The starting design is an 88-residue minibinder that lays two helices against replication factor A protein 3 from Naegleria.

Target sequence: MNAEPVQQHQLLSHPYINGSTIPNYIGKDVTLIGNCASDVNGDTFAVLASDSSMITVYSNNIFNATMDELVMVRGQVESVGDGSFAIRANYIHRIPSSQVFDRNVFNEFINLAETSFRHLFYE

Starting binder: SKSLKEKLEMLEVLKKLVKIMIPFMKAFKESIEEEEEEEEEEDEEDKENEEEFLKEIEEDIEAMEKIAERLDEEIEELEEKLEKEKKQ

Co-folded model of the target and the binder:
Amino acid sequence: MNAEPVQQHQLLSHPYINGSTIPNYIGKDVTLIGNCASDVNGDTFAVLASDSSMITVYSNNIFNATMDELVMVRGQVESVGDGSFAIRANYIHRIPSSQVFDRNVFNEFINLAETSFRHLFYE
Amino acid sequence: SKSLKEKLEMLEVLKKLVKIMIPFMKAFKESIEEEEEEEEEEDEEDKENEEEFLKEIEEDIEAMEKIAERLDEEIEELEEKLEKEKKQ
Repeated sequence: MNAEPVQQHQLLSHPYINGSTIPNYIGKDVTLIGNCASDVNGDTFAVLASDSSMITVYSNNIFNATMDELVMVRGQVESVGDGSFAIRANYIHRIPSSQVFDRNVFNEFINLAETSFRHLFYE
Repeated sequence: SKSLKEKLEMLEVLKKLVKIMIPFMKAFKESIEEEEEEEEEEDEEDKENEEEFLKEIEEDIEAMEKIAERLDEEIEELEEKLEKEKKQ
């Protein structure tokens, strides 16, 4: 039984996820890019992921954002106990509205990276 | 050759997606760095968390750039295989 050499390519630091892929990552750090589902002034809020799933985010600090504002959330996936999932955020950053973001492109990227091309991005 | 053509189409879609993600991530990294330069009195924990996040974003950019290069190579290889099949 031989160990194969580790490939010398760089991998993504953490998985980029949507609602369909988040269940694969319970207890692991992930990255979510999505839109605030409402105005936010608090430590618990919902993000609309690229596949239109609603994902709850818990923050250690009060976060402020307006409805539809694009954010990047990094944190650990938690099971909520009702079959849904949340992210306990380590980092939350607003993405400037001047940046071009195509959620369909991002969603297709997530899905291909998770399925047909995992070996290029995560393994 | 239909299977090879389908693989080529998937690789070209993935290449397009990666090449769109790279400038998005670079612009985002630059926007965070501009905020950092303007915030002279952050506490130490916030600075450490932001530095780690920026490092991970840079790693992702570099990985995507290498993946785009690999995709170019794989596409070229498949195109050559398809040309050889046409000559048979």

On the binder's first helix, M10, L11 and L14 gather at target F117, while F24 and F28 reach toward target I95. On the second, E56 and D60 make polar bonds around target S13, H14, Y16 and R74. All structures and binding effects here are computed estimates, untested by experiment. Changed positions always belong to the binder, and the residues they contact belong to the target.

## Variant 1

The changes are M to F at position 10, F to V at 24 and M to Y at 25. M10 touches target F117, F24 touches I33, I95 and F101, and M25 touches Y16 and M72. This variant is predicted to bind less tightly than the current lead, the starting design. F10 adds L112, but V24 keeps only F101 and Y25 only Y16, probably underfilling this nonpolar patch.

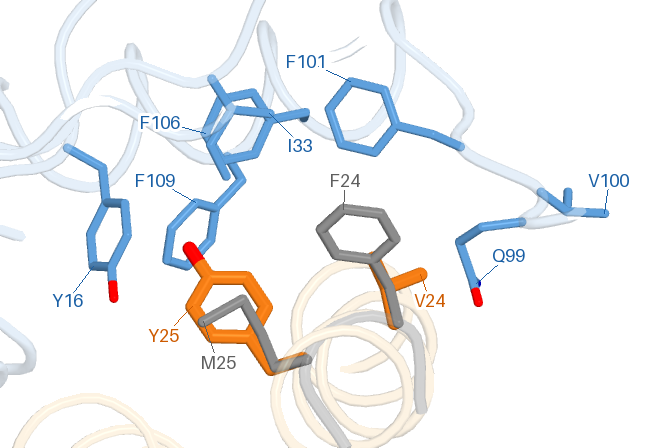
F to V at 24 and M to Y at 25 near target Y16, I33 and F101, with old side chains gray, new ones orange and target residues blue. Dashes in these pictures mark polar contacts in a single prediction; only those that persist from model to model count as bonds in the text.

## Variant 2

Next come V to F at position 18, M to R at 21 and F to L at 28. V18 and M21 share target F109; F28 meets M72, H93 and I95. The combination weakens predicted binding. L28 loses H93, and R21 brings a charge among Y16, F106 and F109, a plausible cost on an aromatic surface.

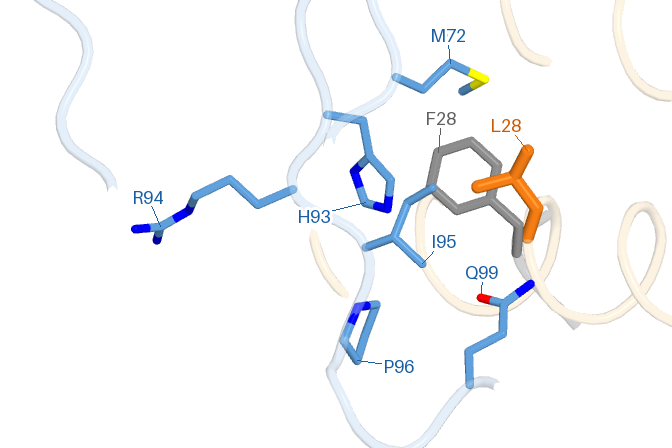
F to L at 28 near target M72, H93 and I95.

## Variant 3

D to E at position 60 accompanies A to G at 63. D60 hydrogen-bonds to target S13 and Y16; A63 touches Q10 and L11. Once these are introduced, the modeled interaction weakens. E60 gains a salt bridge to R74 but loses the bond to S13's backbone. G63 makes little contact and may also destabilize its helix.

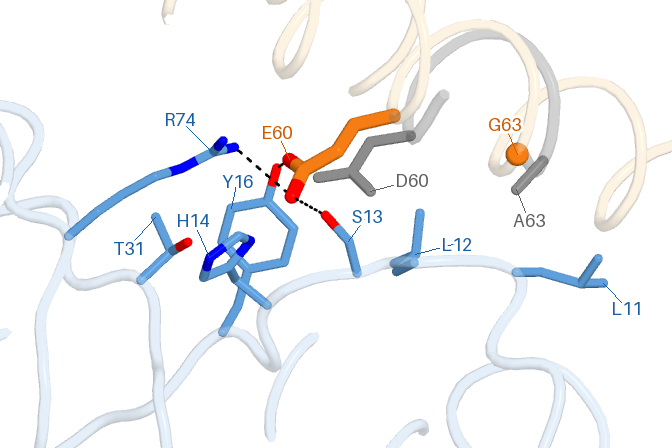
D to E at 60 and A to G at 63 near target L11, S13, Y16 and R74.

## Variant 4

Here we have I to F at position 20, A to F at 27 and I to V at 67. These sites touch target V105, Q99 and the L120/F121 pair, respectively. Grafting the changes onto the current lead leaves its predicted grip about the same. Each keeps its partners, suggesting some tolerance of size.

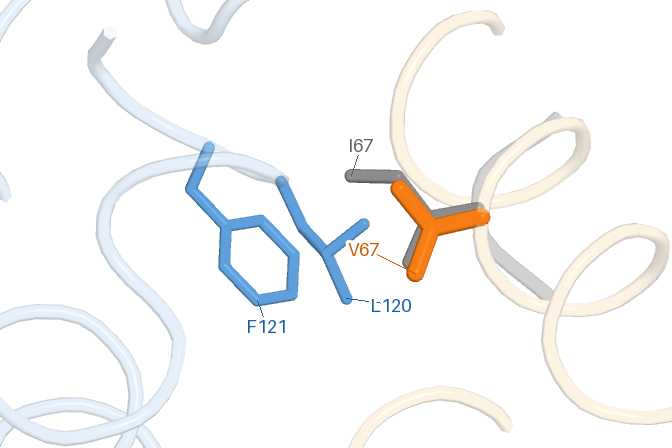
I to V at 67 beside target L120 and F121.

## Variant 5

This variant combines L to D at position 14, S to A at 31 and A to V at 63. L14 sits against target L112, F117 and F121, S31 against P96, and A63 against Q10 and L11. Predicted binding is lower. D14 keeps only L112, and binder M10 and L11 lose F117. A carboxylate likely suits this greasy cluster poorly.

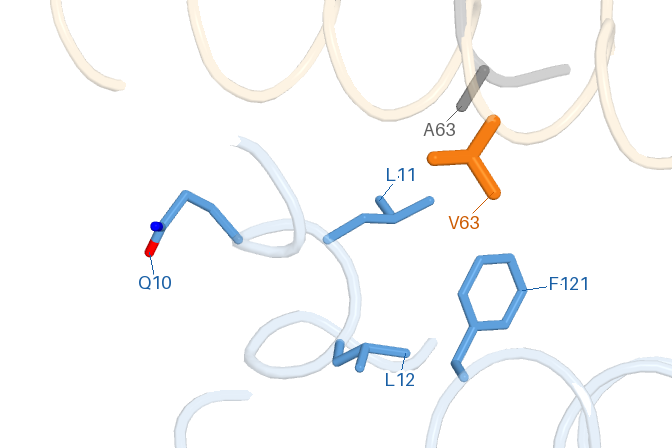
A to V at 63 near target Q10, L11, L12 and F121.

## Variant 6

The changes are L to K at position 17, V to I at 18 and M to F at 64. All three original residues touch target F109, and L17 also meets V105 and E108. For this binder, the set is roughly neutral in predicted binding. K17 trades F109 for a salt bridge to E108, while binder D60 loses its bonds to S13. Gains and losses may cancel.

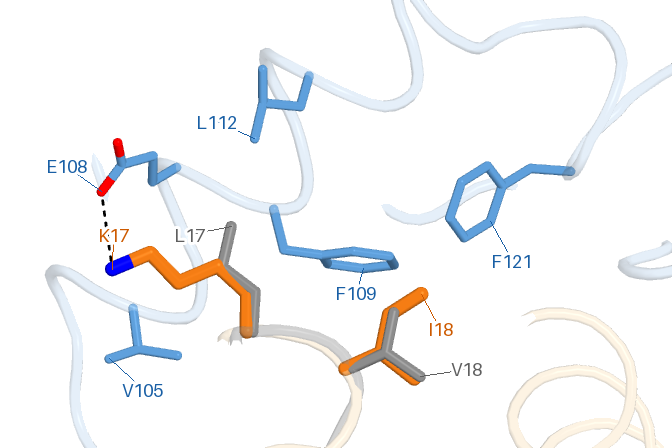
L to K at 17 and V to I at 18 near target E108 and F109.

## Variant 7

F to W at position 28 joins F to L at 53. F28 contacts target M72, H93 and I95; F53 contacts M72, R74 and Y91. This variant is expected to bind about as tightly as the current lead. W28 gives up H93 and reaches I33, F101 and F106, but L53 retains only Y91, perhaps offsetting the larger ring's benefit.

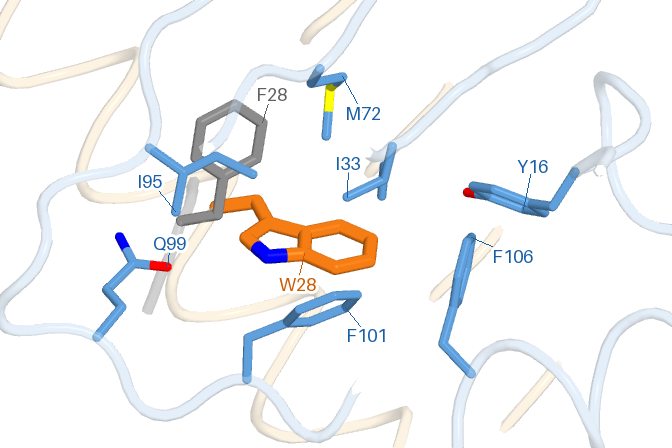
F to W at 28 among target I33, M72, I95, F101 and F106.

## Variant 8

Now take M to L at position 25, F to L at 28 and M to F at 64. M25 and F28 share target M72; M64 touches L12 and F109. Together they have little effect on predicted binding. Both leucines lose M72, while F64 adds F121. The contacts do not clearly explain why such losses are tolerated.

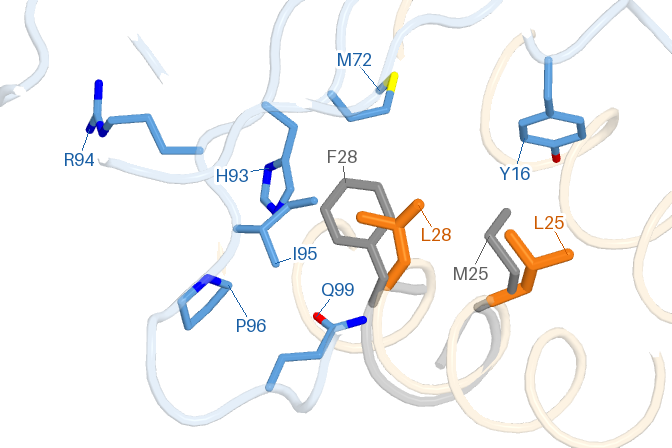
F to L at 28 and M to L at 25 near target Y16, M72 and I95.

## Variant 9

F to W at position 24 comes with F to Y at 53. F24 touches target I33, I95 and F101; F53 touches M72, R74 and Y91. With both introduced, the modeled interaction persists at similar strength. W24 shifts toward D102, V105 and F106 and hydrogen-bonds to V100's backbone, while Y53 keeps its partners. Aromatic rings seem interchangeable here.

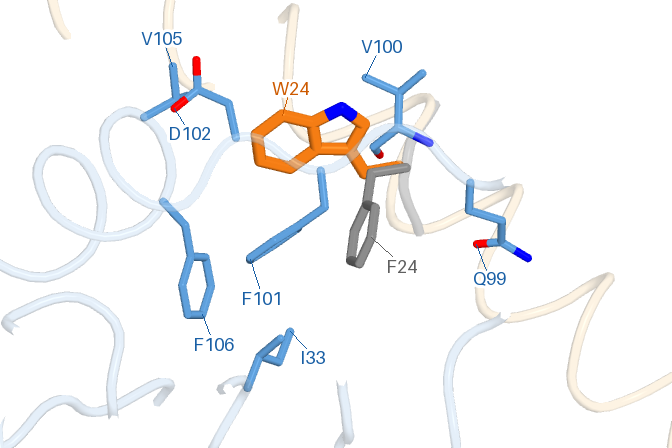
F to W at 24 near target V100, F101, D102, V105 and F106.

## Variant 10

L to D at position 14 is paired with S to K at 31. L14 contacts target L112, F117 and F121; S31 contacts P96. Grafting these onto the current lead greatly loosens its predicted grip. K31 keeps P96, but D14 again loses both phenylalanines, and binder V18 loses F121. Disruption of this cluster is the likelier cause.

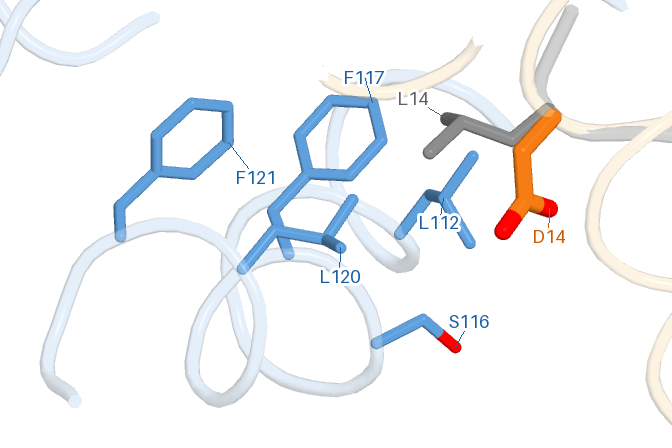
L to D at 14 near target L112, F117 and F121.

## Variant 11

The changes are F to H at position 28, S to E at 31 and A to M at 63. The originals touch target M72, H93 and I95; P96; and Q10 and L11, respectively. Computed binding is lower. H28 hydrogen-bonds to H93 and M63 adds H9 and L12, yet binder D60 loses Y16. That loss, or a polar ring beside M72 and I95, may be responsible.

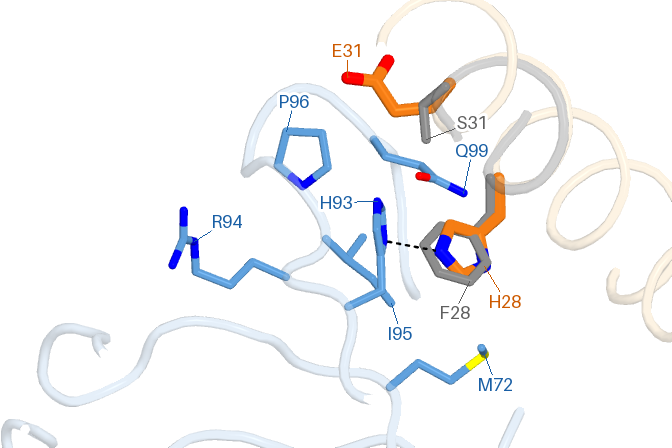
F to H at 28 and S to E at 31 near target H93, I95 and P96.

## Variant 12

Consider L to K at position 17, A to G at 27 and F to W at 28. L17 touches target V105, E108 and F109, A27 touches Q99, and F28 touches M72, H93 and I95. For this binder, the combination is predicted to help binding, and it becomes the current lead. K17 pairs with E108, G27's backbone bonds to Q99, and W28 extends to I33, F101 and F106. Both K17 and W28 appeared in neutral variants, so the gain may depend on their company, including the retained F53.

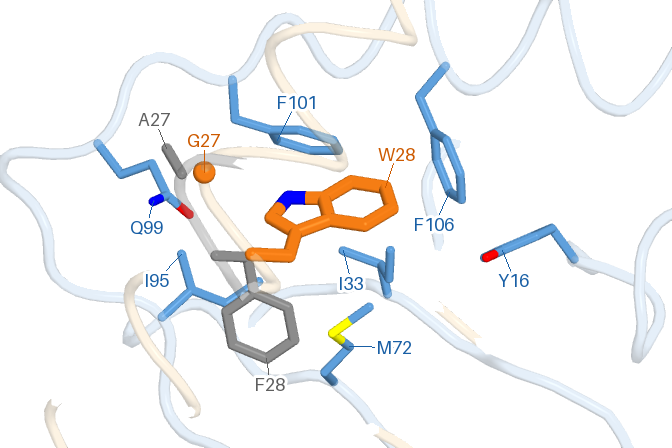
F to W at 28 and A to G at 27 near target I33, Q99, F101 and F106.

## Variant 13

L to K at position 14 accompanies F to L at 24. L14 meets target L112, F117 and F121; F24 now meets V100, F101 and D102. This variant is predicted to bind far less tightly than the current lead. K14 touches only S116 and F117, and L24 just grazes V100. Position 14 apparently dislikes either charge, though losing the ring at 24 may contribute.

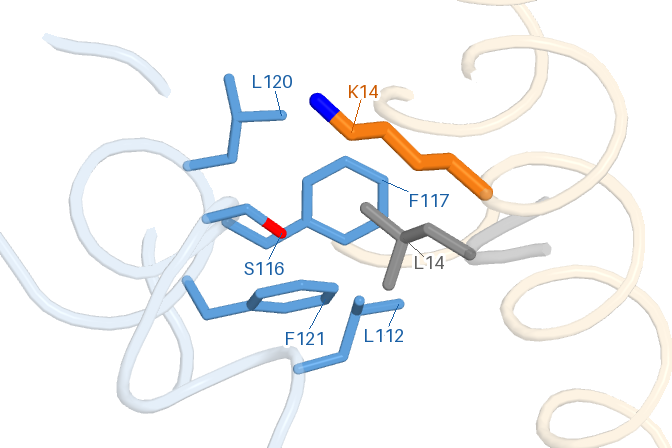
L to K at 14 near target L112, S116, F117 and F121.

## Variant 14

L to F at position 11 joins A to V at 63. Binder L11 touches target F117, and A63 now touches only Q10. The pair improves predicted binding and is carried forward as the current lead. F11 stays against F117, while V63 covers target Q10, L11 and L12. Fuller nonpolar packing probably helps; in variant 5, D14 may have masked any benefit of V63.

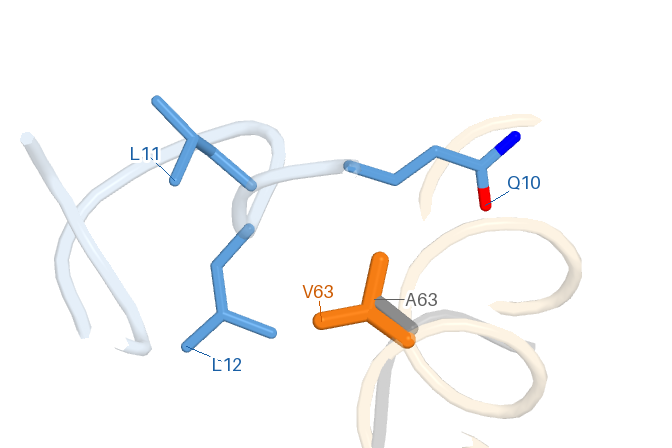
A to V at 63 beside target Q10, L11 and L12.

## Variant 15

The changes are D to E at position 46 and K to A at 66, where the originals only brush target N61 and Q10, respectively. Once they are introduced, the modeled interaction is essentially unaltered. E46 hydrogen-bonds to N61 and A66 has no lasting contact. Both sites seem peripheral.

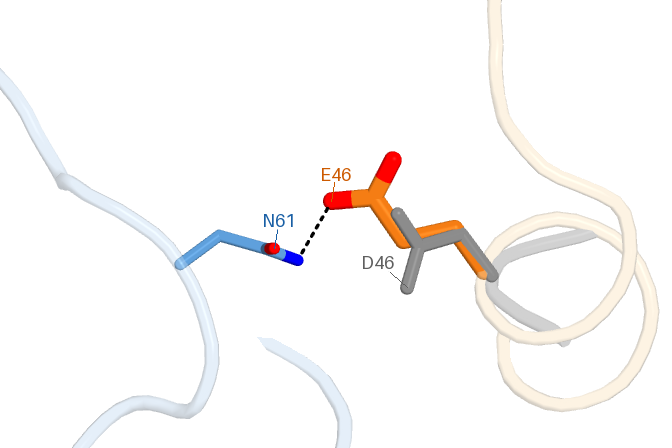
D to E at 46 beside target N61.

## Variant 16

This variant carries L to D at position 14, N to D at 49 and M to F at 64. L14 touches target L112, F117 and F121, N49 bonds to N90's backbone, and M64 touches L12, F109 and F121. Grafting these onto the current lead sharply loosens its predicted grip. D14 loses F121, binder M10 and F11 lose F117, and D49 loses its hydrogen bond. F64 keeps its partners and was tolerated earlier, leaving D14 the main suspect.

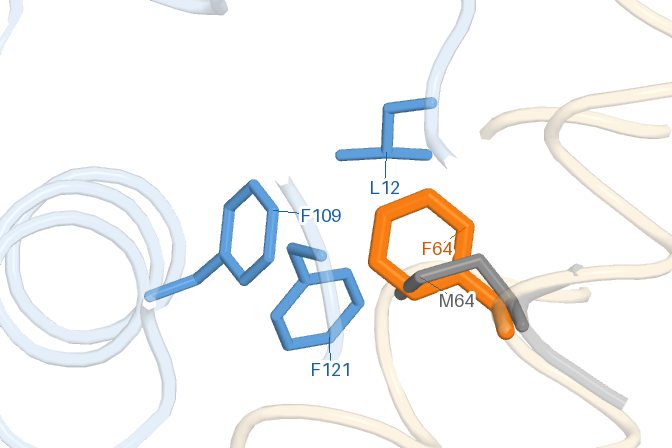
M to F at 64 near target L12, F109 and F121.

## Variant 17

V to Y at position 13 comes with S to H at 31. V13 skims target L112; S31 touches P96 and bonds to H93. Predicted binding is about steady. Y13 hydrogen-bonds to E108 and H31 adds a bond to R94's backbone. Such bonds may gain little over bonds to water.

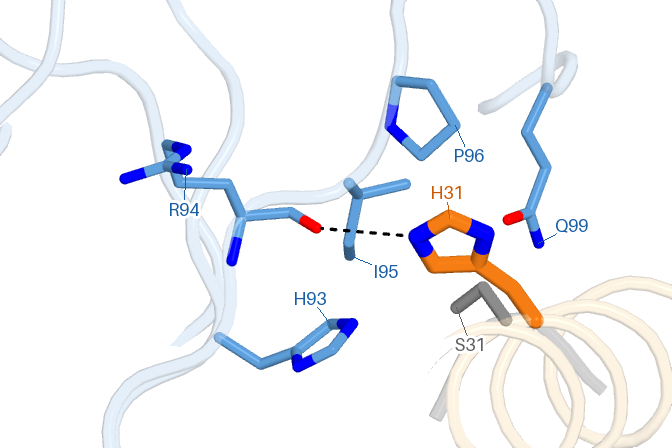
S to H at 31 near target H93, R94 and P96.

## What the target wants

The best design overall is variant 14, which differs from the start by F11, K17, G27, W28 and V63.

Final binder: SKSLKEKLEMFEVLKKKVKIMIPFMKGWKESIEEEEEEEEEEDEEDKENEEEFLKEIEEDIEVMEKIAERLDEEIEELEEKLEKEKKQ

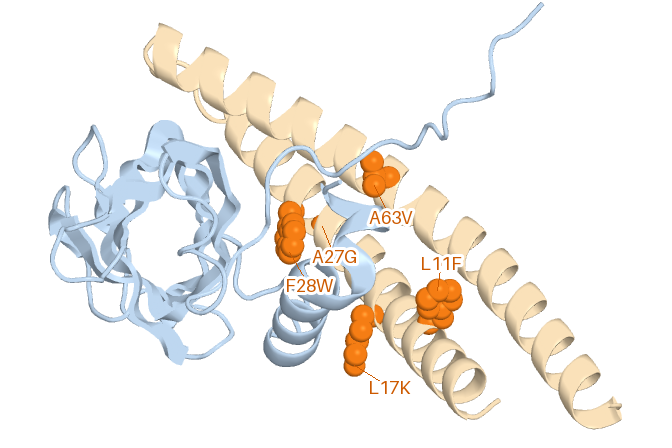
The final complex, with the target pale blue, the binder pale orange and side chains that differ from the start as orange spheres.

The predictions favor nonpolar cover for target L112, F117 and F121, centered on binder L14 and flanked by M10 and F11. They favor aromatic rings at binder positions 24, 28 and 53, especially W28 reaching target I33 and F106, and a modest nonpolar residue such as valine at 63. Polar groups fit where they have partners: binder K17 with target E108, E56 with R74, and D60 with S13 and Y16.

Above all, the predictions argue against charge at position 14. More tentatively, since the changes came in groups, they disfavor shrinking F24, placing arginine at 21, or lengthening D60 while reducing position 63 to glycine. Extra hydrogen bonds at the rim bring little predicted gain.